A protein surface that mixes oily and charged side chains asks two things of a binder: cover the hydrocarbon, and leave the charges with either water or a partner. This site, on a PssE/Cps14G family polysaccharide biosynthesis glycosyltransferase from Bacteroidota, posed that problem, with a helix rich in leucine, isoleucine and aromatic residues lying near glutamates and lysines.

The target, possibly one domain of the protein: MILVLLGTFPTQFERPLVAIDSLCREGIIREKVIVQNGFTEFPSQYLSYKPFLPVEELDQLYKEARIIISHAGSGSLLKGLKMGKKIIAIPRMPKYGEVVDEHQMEILSEFEKENYLLGWRESDDLKELLLRINKFEPQPFVSKKQNIIDFLDSYINAL

The starting design, a 64-residue minibinder: SRAELERQLREFFYIMSLFARAEQGVADARRNRKTPDPAIVAQIAHYKRQILIKYGPVLEEAAQ

Folding the sequences together gives this model.
């Protein structure tokens, strides 16, 4: 099963759905596709929409997902990373009216640098990303919070 | 829950206070004609971005 997460922002974000629907029609995606679409509306006979999900149902879908395609919201990405999921992340962008700032582009850049996931930018082809994600070995997610505190404490104490 | 949110906010602000002290140390070294290790300065900046990303959902929830 492919889990698609658009987040709950009140703006439309149909760009990923257009590409996913097209690959479903072409027979390239042949498995169930479940979409947390929030406020986004895009008619499709291939996509199963769940606008808003209780935490328990969302947790179950994360567990079942083979691949997660997600907006670049840190909450959605961190949840999948902590479960060791293979993620393709597409940022909401101001130029399409999807968000007001560059925050998701910054999140995507940081997560790509760590080799946690594959980015889906405007120049990327989803079919090729789906081939790459099958053999992608994400770096294990490890919380760096205590390492960061220890690093800062060590530096401060040496001043 | 509200109690968990408050705990995470306190944690976030504590970590940010450490960044403020470290950044002041870098500024003080420069003012005293010392060159801070560029790798350390870059690591401070990198870690700060990671903390801001990690606590983004907490900050968004608190603003509601």
């Amino acid at each position: 099963m492919i889990l698609v997460l658009l987040g709950t922002f009140p703006t439309q974000f149909e760009r990923p759905l257009v590409a996913i629907d097209s690959l479903c029609r072409e027979g390239i995606i042949r498995e169930k596709v479940i979409v947390q679409n929030g406020f986004t509306e895009f008619p499709s006979q291939y996509l199963s929409y769940k606008p808003f999900l209780p935490v328990e149902e969302l947790d179950q879908l994360y567990k079942e997902a083979r691949i997660i395609i997600s907006h670049a919201g840190s909450g959605s990405l961190l949840k999948g990373l902590k479960m060791g999921k293979k993620i393709i992340a597409i940022p909401r962008m101001p130029k399409y009216g999807e968000v007001v700032d560059e925050h998701q582009m910054e999140i995507l850049s940081e997560f790509e640098k760590e080799n946690y996931l594959l980015g889906w930018r405007e120049s990327d082809d989803l079919k090729e990303l789906l081939l790459r994600i099958n053999k992608f070995e994400p770096q294990p997610f490890v919380s760096k919070k205590q390492n960061i505190i220890d690093f800062l404490d060590s530096y401060i104490n040496a001043l | 829950s509200r109690a968990e949110l408050e705990r995470q906010l306190r944690e976030f602000f504590y970590i940010m206070s450490l960044f403020a002290r470290a950044e002041q140390g870098v500024a003080d070294a420069r003012r005293n004609r010392k060159t801070p290790d560029p790798a350390i300065v870059a690591q401070i900046a990198h870690y700060k971005r990671q903390i801001l990303i990690k606590y983004g959902p907490v900050l968004e929830e608190a603003a509601q």

The binder met the site with two helices. Each candidate was a mutated copy of the parent sequence, meaning the best design up to that point, and was compared with it. All structures and effects on binding described here were computed, and none has been tested at the bench.

## A22R + Y47I

The binder's Ala22, on its first helix, rested against target Tyr155, while Tyr47, on the second, lay on target Ile148 and Phe151. This candidate ranked far lower, and no reliable binding pose emerged. Arginine may have been too long and polar for alanine's spot, though the pair of mutations left the cause open.

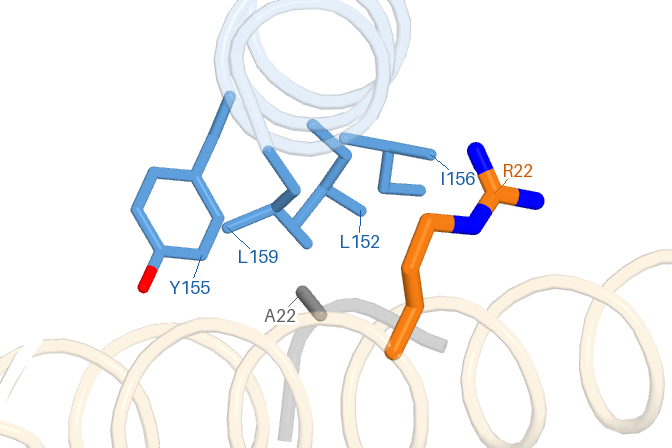
A22R overlaid on the parent's pose near target Leu152, Tyr155 and Ile156, with the old side chain gray, the new one orange and target residues blue. The close-ups each come from a single predicted structure, whose polar contacts are dashed; the discussion ignores those that don't recur across predictions.

## E11D + P57E

Binder Glu11 lay along target Lys145 and formed a salt bridge with it, and Pro57 sat against target Ser74 and Gly75. The predicted effect was negative. Asp11 kept the salt bridge without the packing, and Glu57 retained contact with Gly75 but not Ser74. Both mutations seemed to sacrifice close fit.

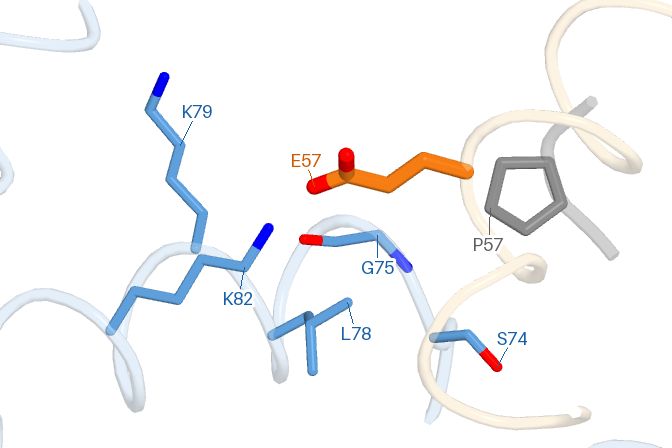
P57E beside target Ser74, Gly75 and Leu78.

## G25A + K54F

Binder Gly25 only grazed target Tyr155 and Leu159, and Lys54 did little more at target Leu78 and Ser143. The candidate was predicted to bind more tightly and became the parent sequence. Ala25 now met Leu159, and Phe54 settled against Leu78 and Phe141. Both probably covered exposed hydrophobic surface, and alanine also suits a helix better than glycine does.

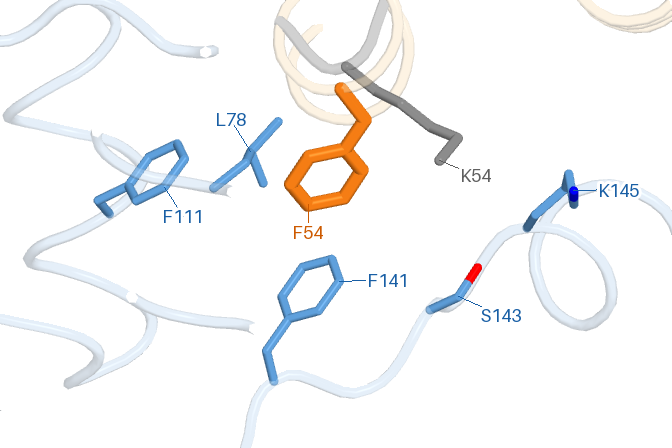
K54F among target Leu78, Phe111 and Phe141.

## L18I + F54Q

In the new parent, Leu18 contacted target Ile149 and Leu152, and Phe54 contacted target Leu78 and Phe141. The combination ranked lower. Ile18 kept the same partners and binder Ile44 picked up Leu152, but Gln54 merely brushed Leu78, Ser143 and Lys145. Losing the aromatic ring looked like the larger cost.

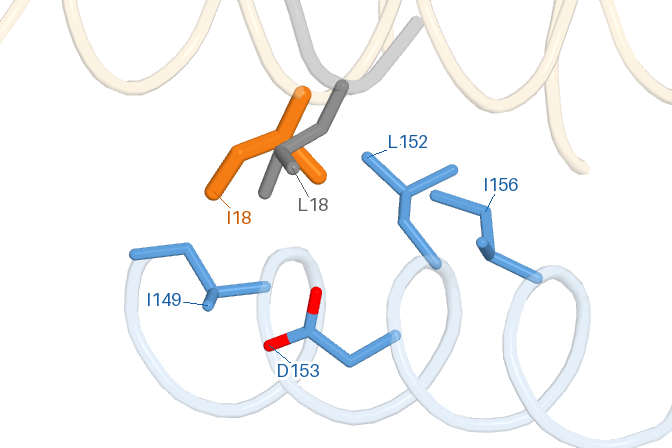
L18I next to target Ile149, Leu152 and Ile156.

## L18K + G56I

These mutations replaced Leu18, which lay on target Ile149 and Leu152, and Gly56, which scarcely reached target Ser74. They were computed to be strongly unfavorable, leaving the binder's placement uncertain. A lysine among hydrophobic side chains would likely pay to shed its water, and isoleucine may also have crowded the space at 56.

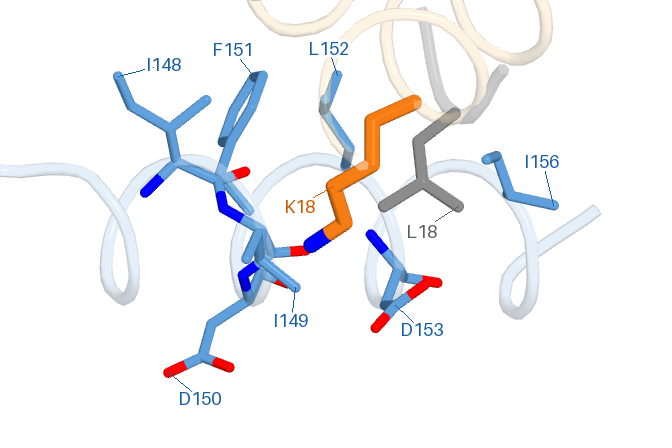
L18K superimposed on the parent's pose, near target Ile149, Leu152 and Ile156.

## F19V + H46E

Binder Phe19 spanned target Ile148 and Leu152, whereas His46 was only loosely in touch with target Glu110 and Glu114. Binding was predicted to be much weaker, with no dependable model of the complex. Valine could have left a cavity, and a new carboxylate could have been repelled by the target's glutamates.

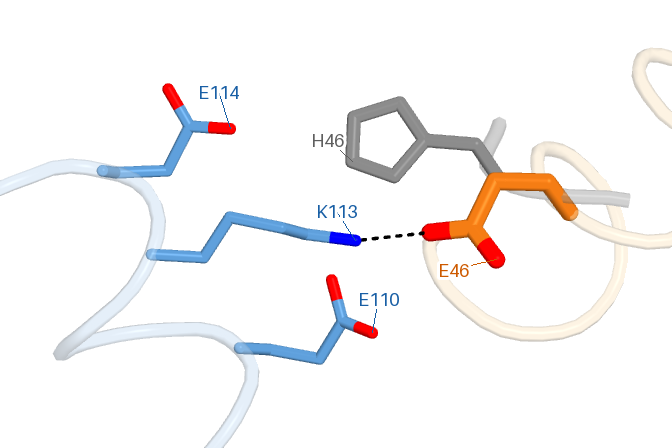
H46E with target Glu110, Lys113 and Glu114.

## L18K + F54M

Here the mutations fell on Leu18, against target Ile149 and Leu152, and Phe54, against target Leu78 and Phe141. The candidate ranked far below the parent and had no convincing pose. Lys18 had now accompanied two large drops, making it the natural suspect, although flexible methionine may also have been a poor substitute for a flat ring.

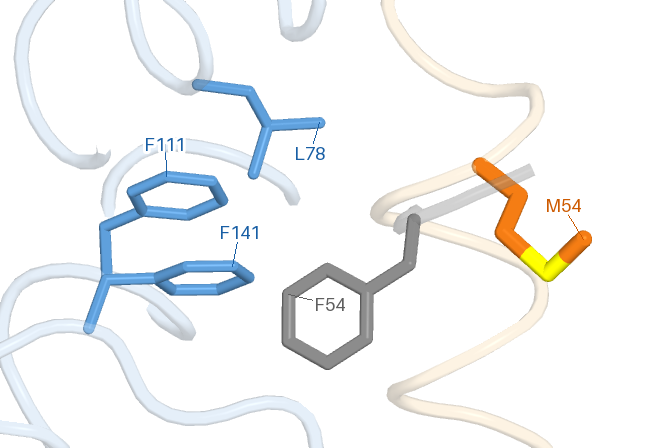
F54M laid onto the parent's pose, with target Leu78, Phe111 and Phe141.

## A29Q + I51F

Binder Ala29 had no lasting contact with the target, and Ile51 touched target Ile148. The predicted effect was strongly positive, and both mutations were carried forward. Gln29 formed a hydrogen bond with target Tyr155, while Phe51 stayed on Ile148. Binder Ile40 also reached target Phe151, and Phe54 reached target Glu110 and Tyr116. The larger ring may have helped seat the second helix, but its share could not be separated from that of the hydrogen bond.

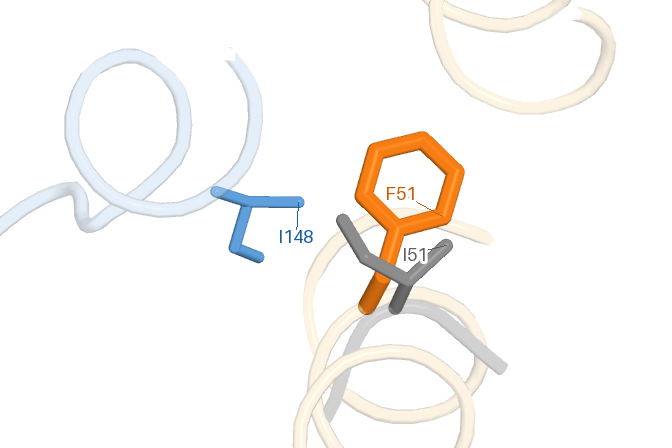
I51F against target Ile148.

## A22V + R49Y

Ala22 still faced target Tyr155, and binder Arg49 leaned on target Glu110 and formed a salt bridge with it. This candidate was predicted to bind far more weakly. Val22 touched Leu152 and Ile156 as well as Tyr155, but binder Ala25 and Ile44 lost Tyr155, and Ile40 lost Phe151. Tyr49 lay against target Glu106 and Glu110 with no charge to offer. Valine may have wedged the helices away from the target, compounding the missing salt bridge.

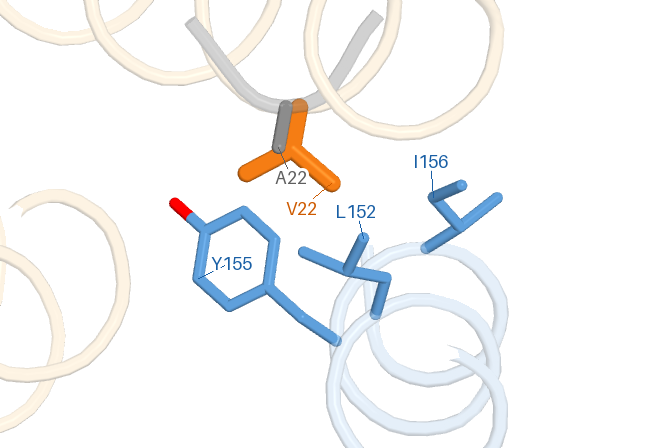
A22V facing target Leu152, Tyr155 and Ile156.

## V26I + Y47I

Binder Val26 sat on target Tyr155, and Tyr47 on target Ile148 and Phe151. The candidate ranked higher and took over as the parent sequence. Ile47 kept both partners, and binder Tyr14 gained target Ile149. Yet Ile26 hardly touched Tyr155, Ala25 and Gln29 lost their interactions with it, and Ile40 slipped off Phe151, so the contacts did not readily explain the gain. With Y47I tolerated here, A22R became the likelier cause of the first candidate's drop.

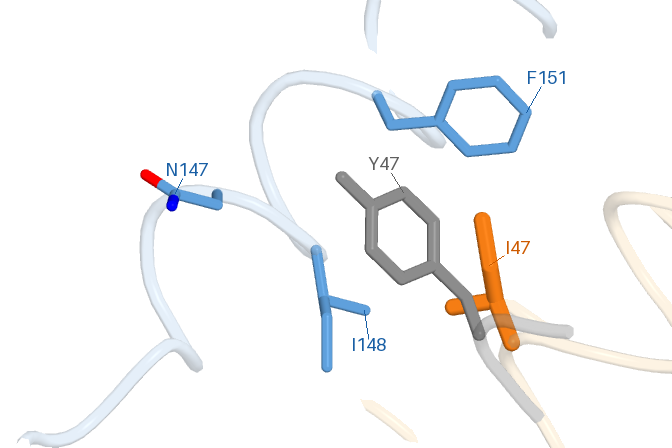
Y47I beside target Asn147, Ile148 and Phe151.

## A25T + I53K

Ala25 touched target Leu159. Binder Ile53 nestled among target Glu106, Ile107, Glu110 and Phe111, with a backbone hydrogen bond to Ser74. The mutations were computed to be highly unfavorable, and the pose became unreliable. Despite the nearby glutamates, lysine probably could not replace isoleucine's hydrophobic packing. Threonine may have added strain in the first helix.

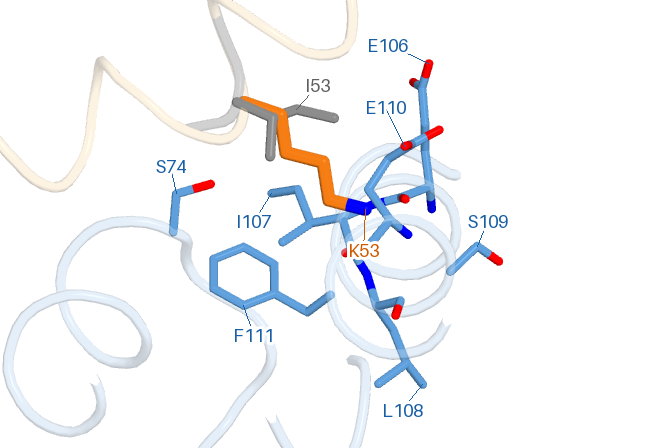
I53K overlaid on the parent's pose, among target Glu106, Ile107, Glu110 and Phe111.

## F54W + P57F

By now binder Phe54 was surrounded by target Glu110, Phe111, Tyr116 and Phe141, and Pro57 fitted against target Ser74, Gly75 and Leu78. The candidate ranked much lower, without a trustworthy binding mode. Enlarging two side chains about a helical turn apart may have overfilled this part of the site.

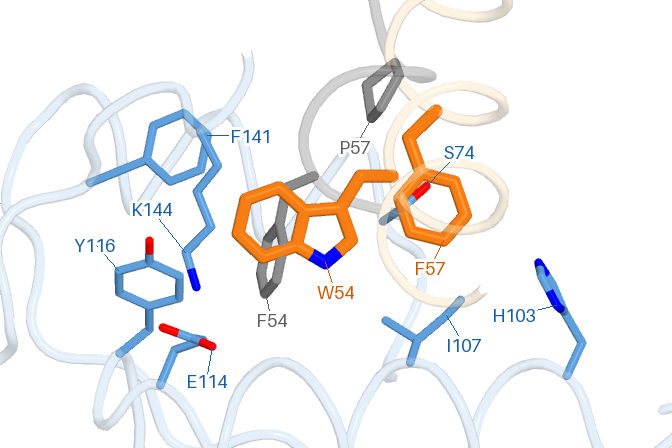
F54W + P57F near target Ser74, Ile107, Tyr116 and Phe141.

## H46K + F54A

Binder His46 skimmed target Glu110 and Lys113, while Phe54 occupied its niche by target Phe111, Tyr116 and Phe141. The predicted effect was large and negative, and no pose could be assigned with confidence. Alanine presumably left the aromatic niche empty, and Lys46 would have faced a like charge as well as an opposite one.

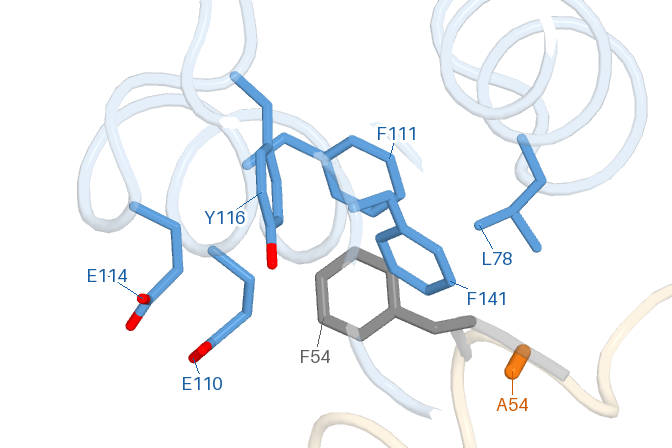
F54A with target Glu110, Phe111, Tyr116 and Phe141.

## I26V + Q29A

Both mutations restored starting residues, at positions where Ile26 brushed target Tyr155 and Gln29 brushed Tyr155 and Leu159. Weaker binding was predicted. Val26 regained its packing on Tyr155 and binder Ala22 picked up target Ile156, while Ala29 had no consistent partner. Glutamine's light contact may have mattered, but the contacts gave no clear explanation.

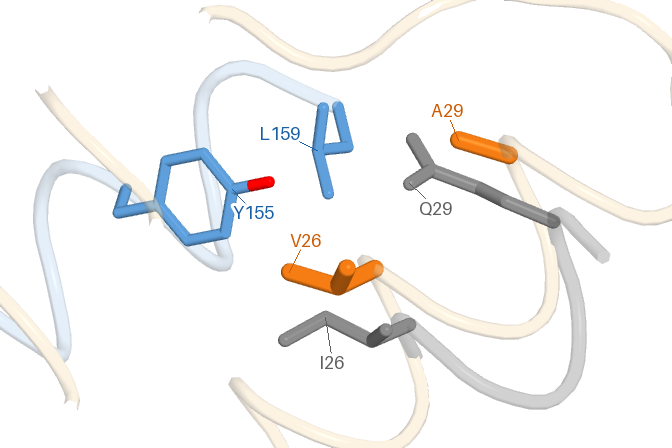
I26V + Q29A near target Tyr155 and Leu159.

## F19W + I44N

Binder Phe19 covered target Ile148 and Leu152, and Ile44 covered target Phe151 and Tyr155. This pair was computed to be very unfavorable, with no well-defined complex. Tryptophan may have been too bulky, just as valine had seemed too small, and asparagine would have put a polar amide against aromatic rings.

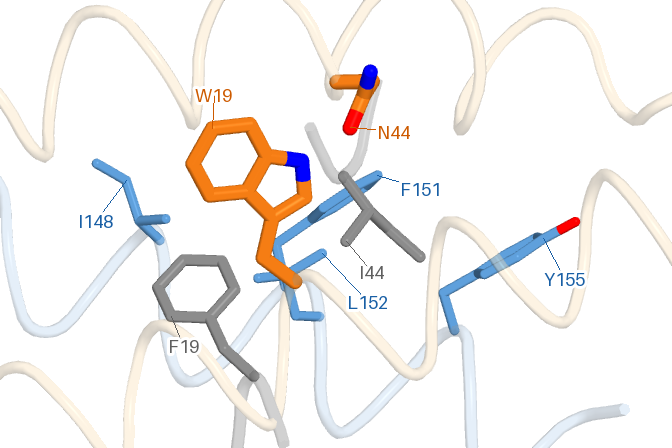
F19W + I44N with target Ile148, Phe151, Leu152 and Tyr155.

## A22F + Q29N

Ala22 was tucked against target Tyr155, and Gln29 lay at the fringe of Tyr155 and Leu159. The candidate fell far down the ranking and lacked a credible pose. Arginine, valine and phenylalanine at 22 had each come with a large loss, suggesting room for little beyond a methyl group, although none was tried alone.

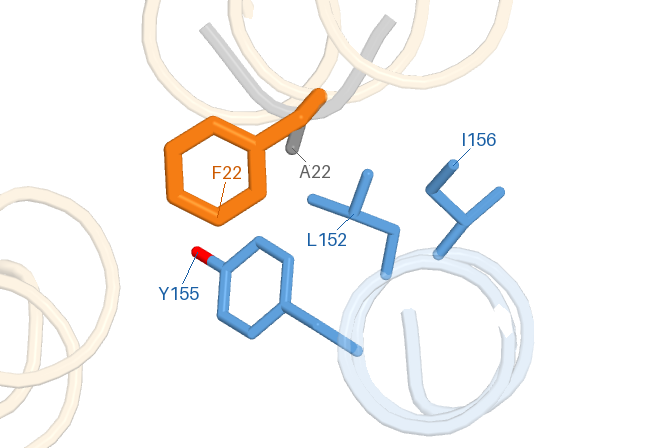
A22F placed on the parent's pose, by target Leu152, Tyr155 and Ile156.

## F51M + Q64R

Binder Phe51 rested on target Ile148, and the terminal Gln64 made glancing contact with target Val55. Predicted binding weakened greatly. Neither new residue held a steady contact. Binder Phe54 lost target Glu110 and Tyr116, binder Tyr55 lost Phe141, and binder Arg7 came near the like charge of target Lys145. A salt bridge from Arg49 to Glu110 and a hydrogen bond from Gln50 to Glu114 evidently did not compensate. The pattern suggested that Phe51 had been supporting its neighbors' packing.

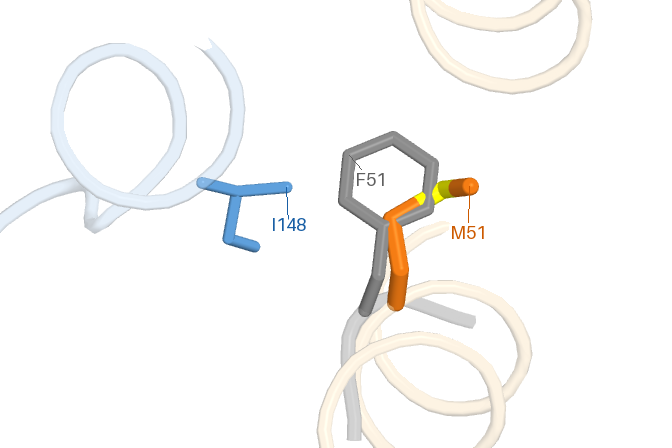
F51M next to target Ile148.

## I15V + I44T

Binder Ile15 contacted target Lys145 and Ile149, and Ile44 contacted target Phe151 and Tyr155. The predicted effect was sharply negative. Val15 kept only Ile149, Thr44 just skirted Phe151 and Leu152, and binder Glu11 no longer packed along Lys145. Binder Ala25, Ile26 and Gln29 all engaged Tyr155, but this apparently could not make up for thinner hydrophobic coverage.

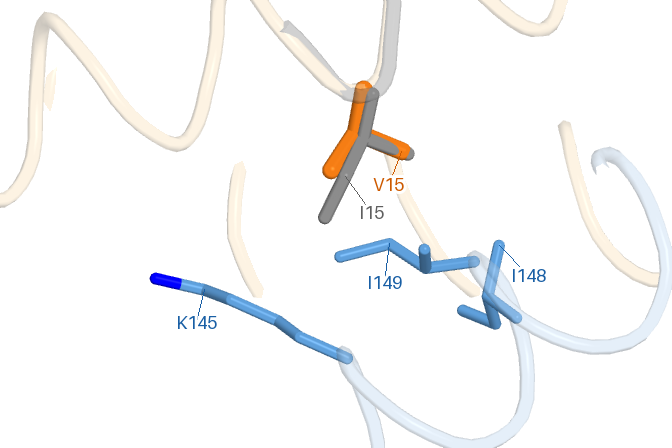
I15V beside target Lys145, Ile148 and Ile149.

## What the target asked for

The best design was the V26I + Y47I candidate, which carried G25A + V26I + A29Q + Y47I + I51F + K54F relative to the start. It ranked far higher than the starting design, and its interface was predicted with confidence.

Its sequence: SRAELERQLREFFYIMSLFARAEQAIADQRRNRKTPDPAIVAQIAHIKRQFLIFYGPVLEEAAQ

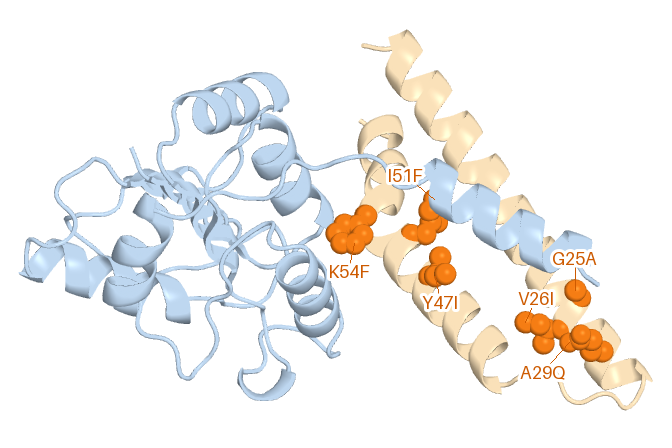
The final complex, with the target pale blue, the binder pale orange and the side chains that differ from the start as orange spheres.

The predictions favored close hydrophobic coverage of the target helix bearing Ile148, Ile149, Phe151, Leu152 and Tyr155. The binder supplied it through Ile15, Leu18 and Phe19 on one helix and Ile44, Ile47 and Phe51 on the other, with small alanines at 22 and 25 facing target Tyr155 and Leu159. Farther along, they favored Ile53 against target Ile107 and Phe111, phenylalanine at 54 among target Phe111, Tyr116 and Phe141, and compact Pro57 by target Ser74, Gly75 and Leu78.

Polar residues fitted best around the rim, where binder Glu11 paired with target Lys145, Arg49 with Glu106 and Gln50 with Glu110, and where Gln29 was retained near Tyr155. Since mutations always came in pairs, these preferences remained inferences. The models argued against extra bulk at 22, charged or polar groups at 18, 44 and 53, trimming the side chains at 15 and 51, and swapping the phenylalanines at 19 and 54 for anything tried, larger or smaller.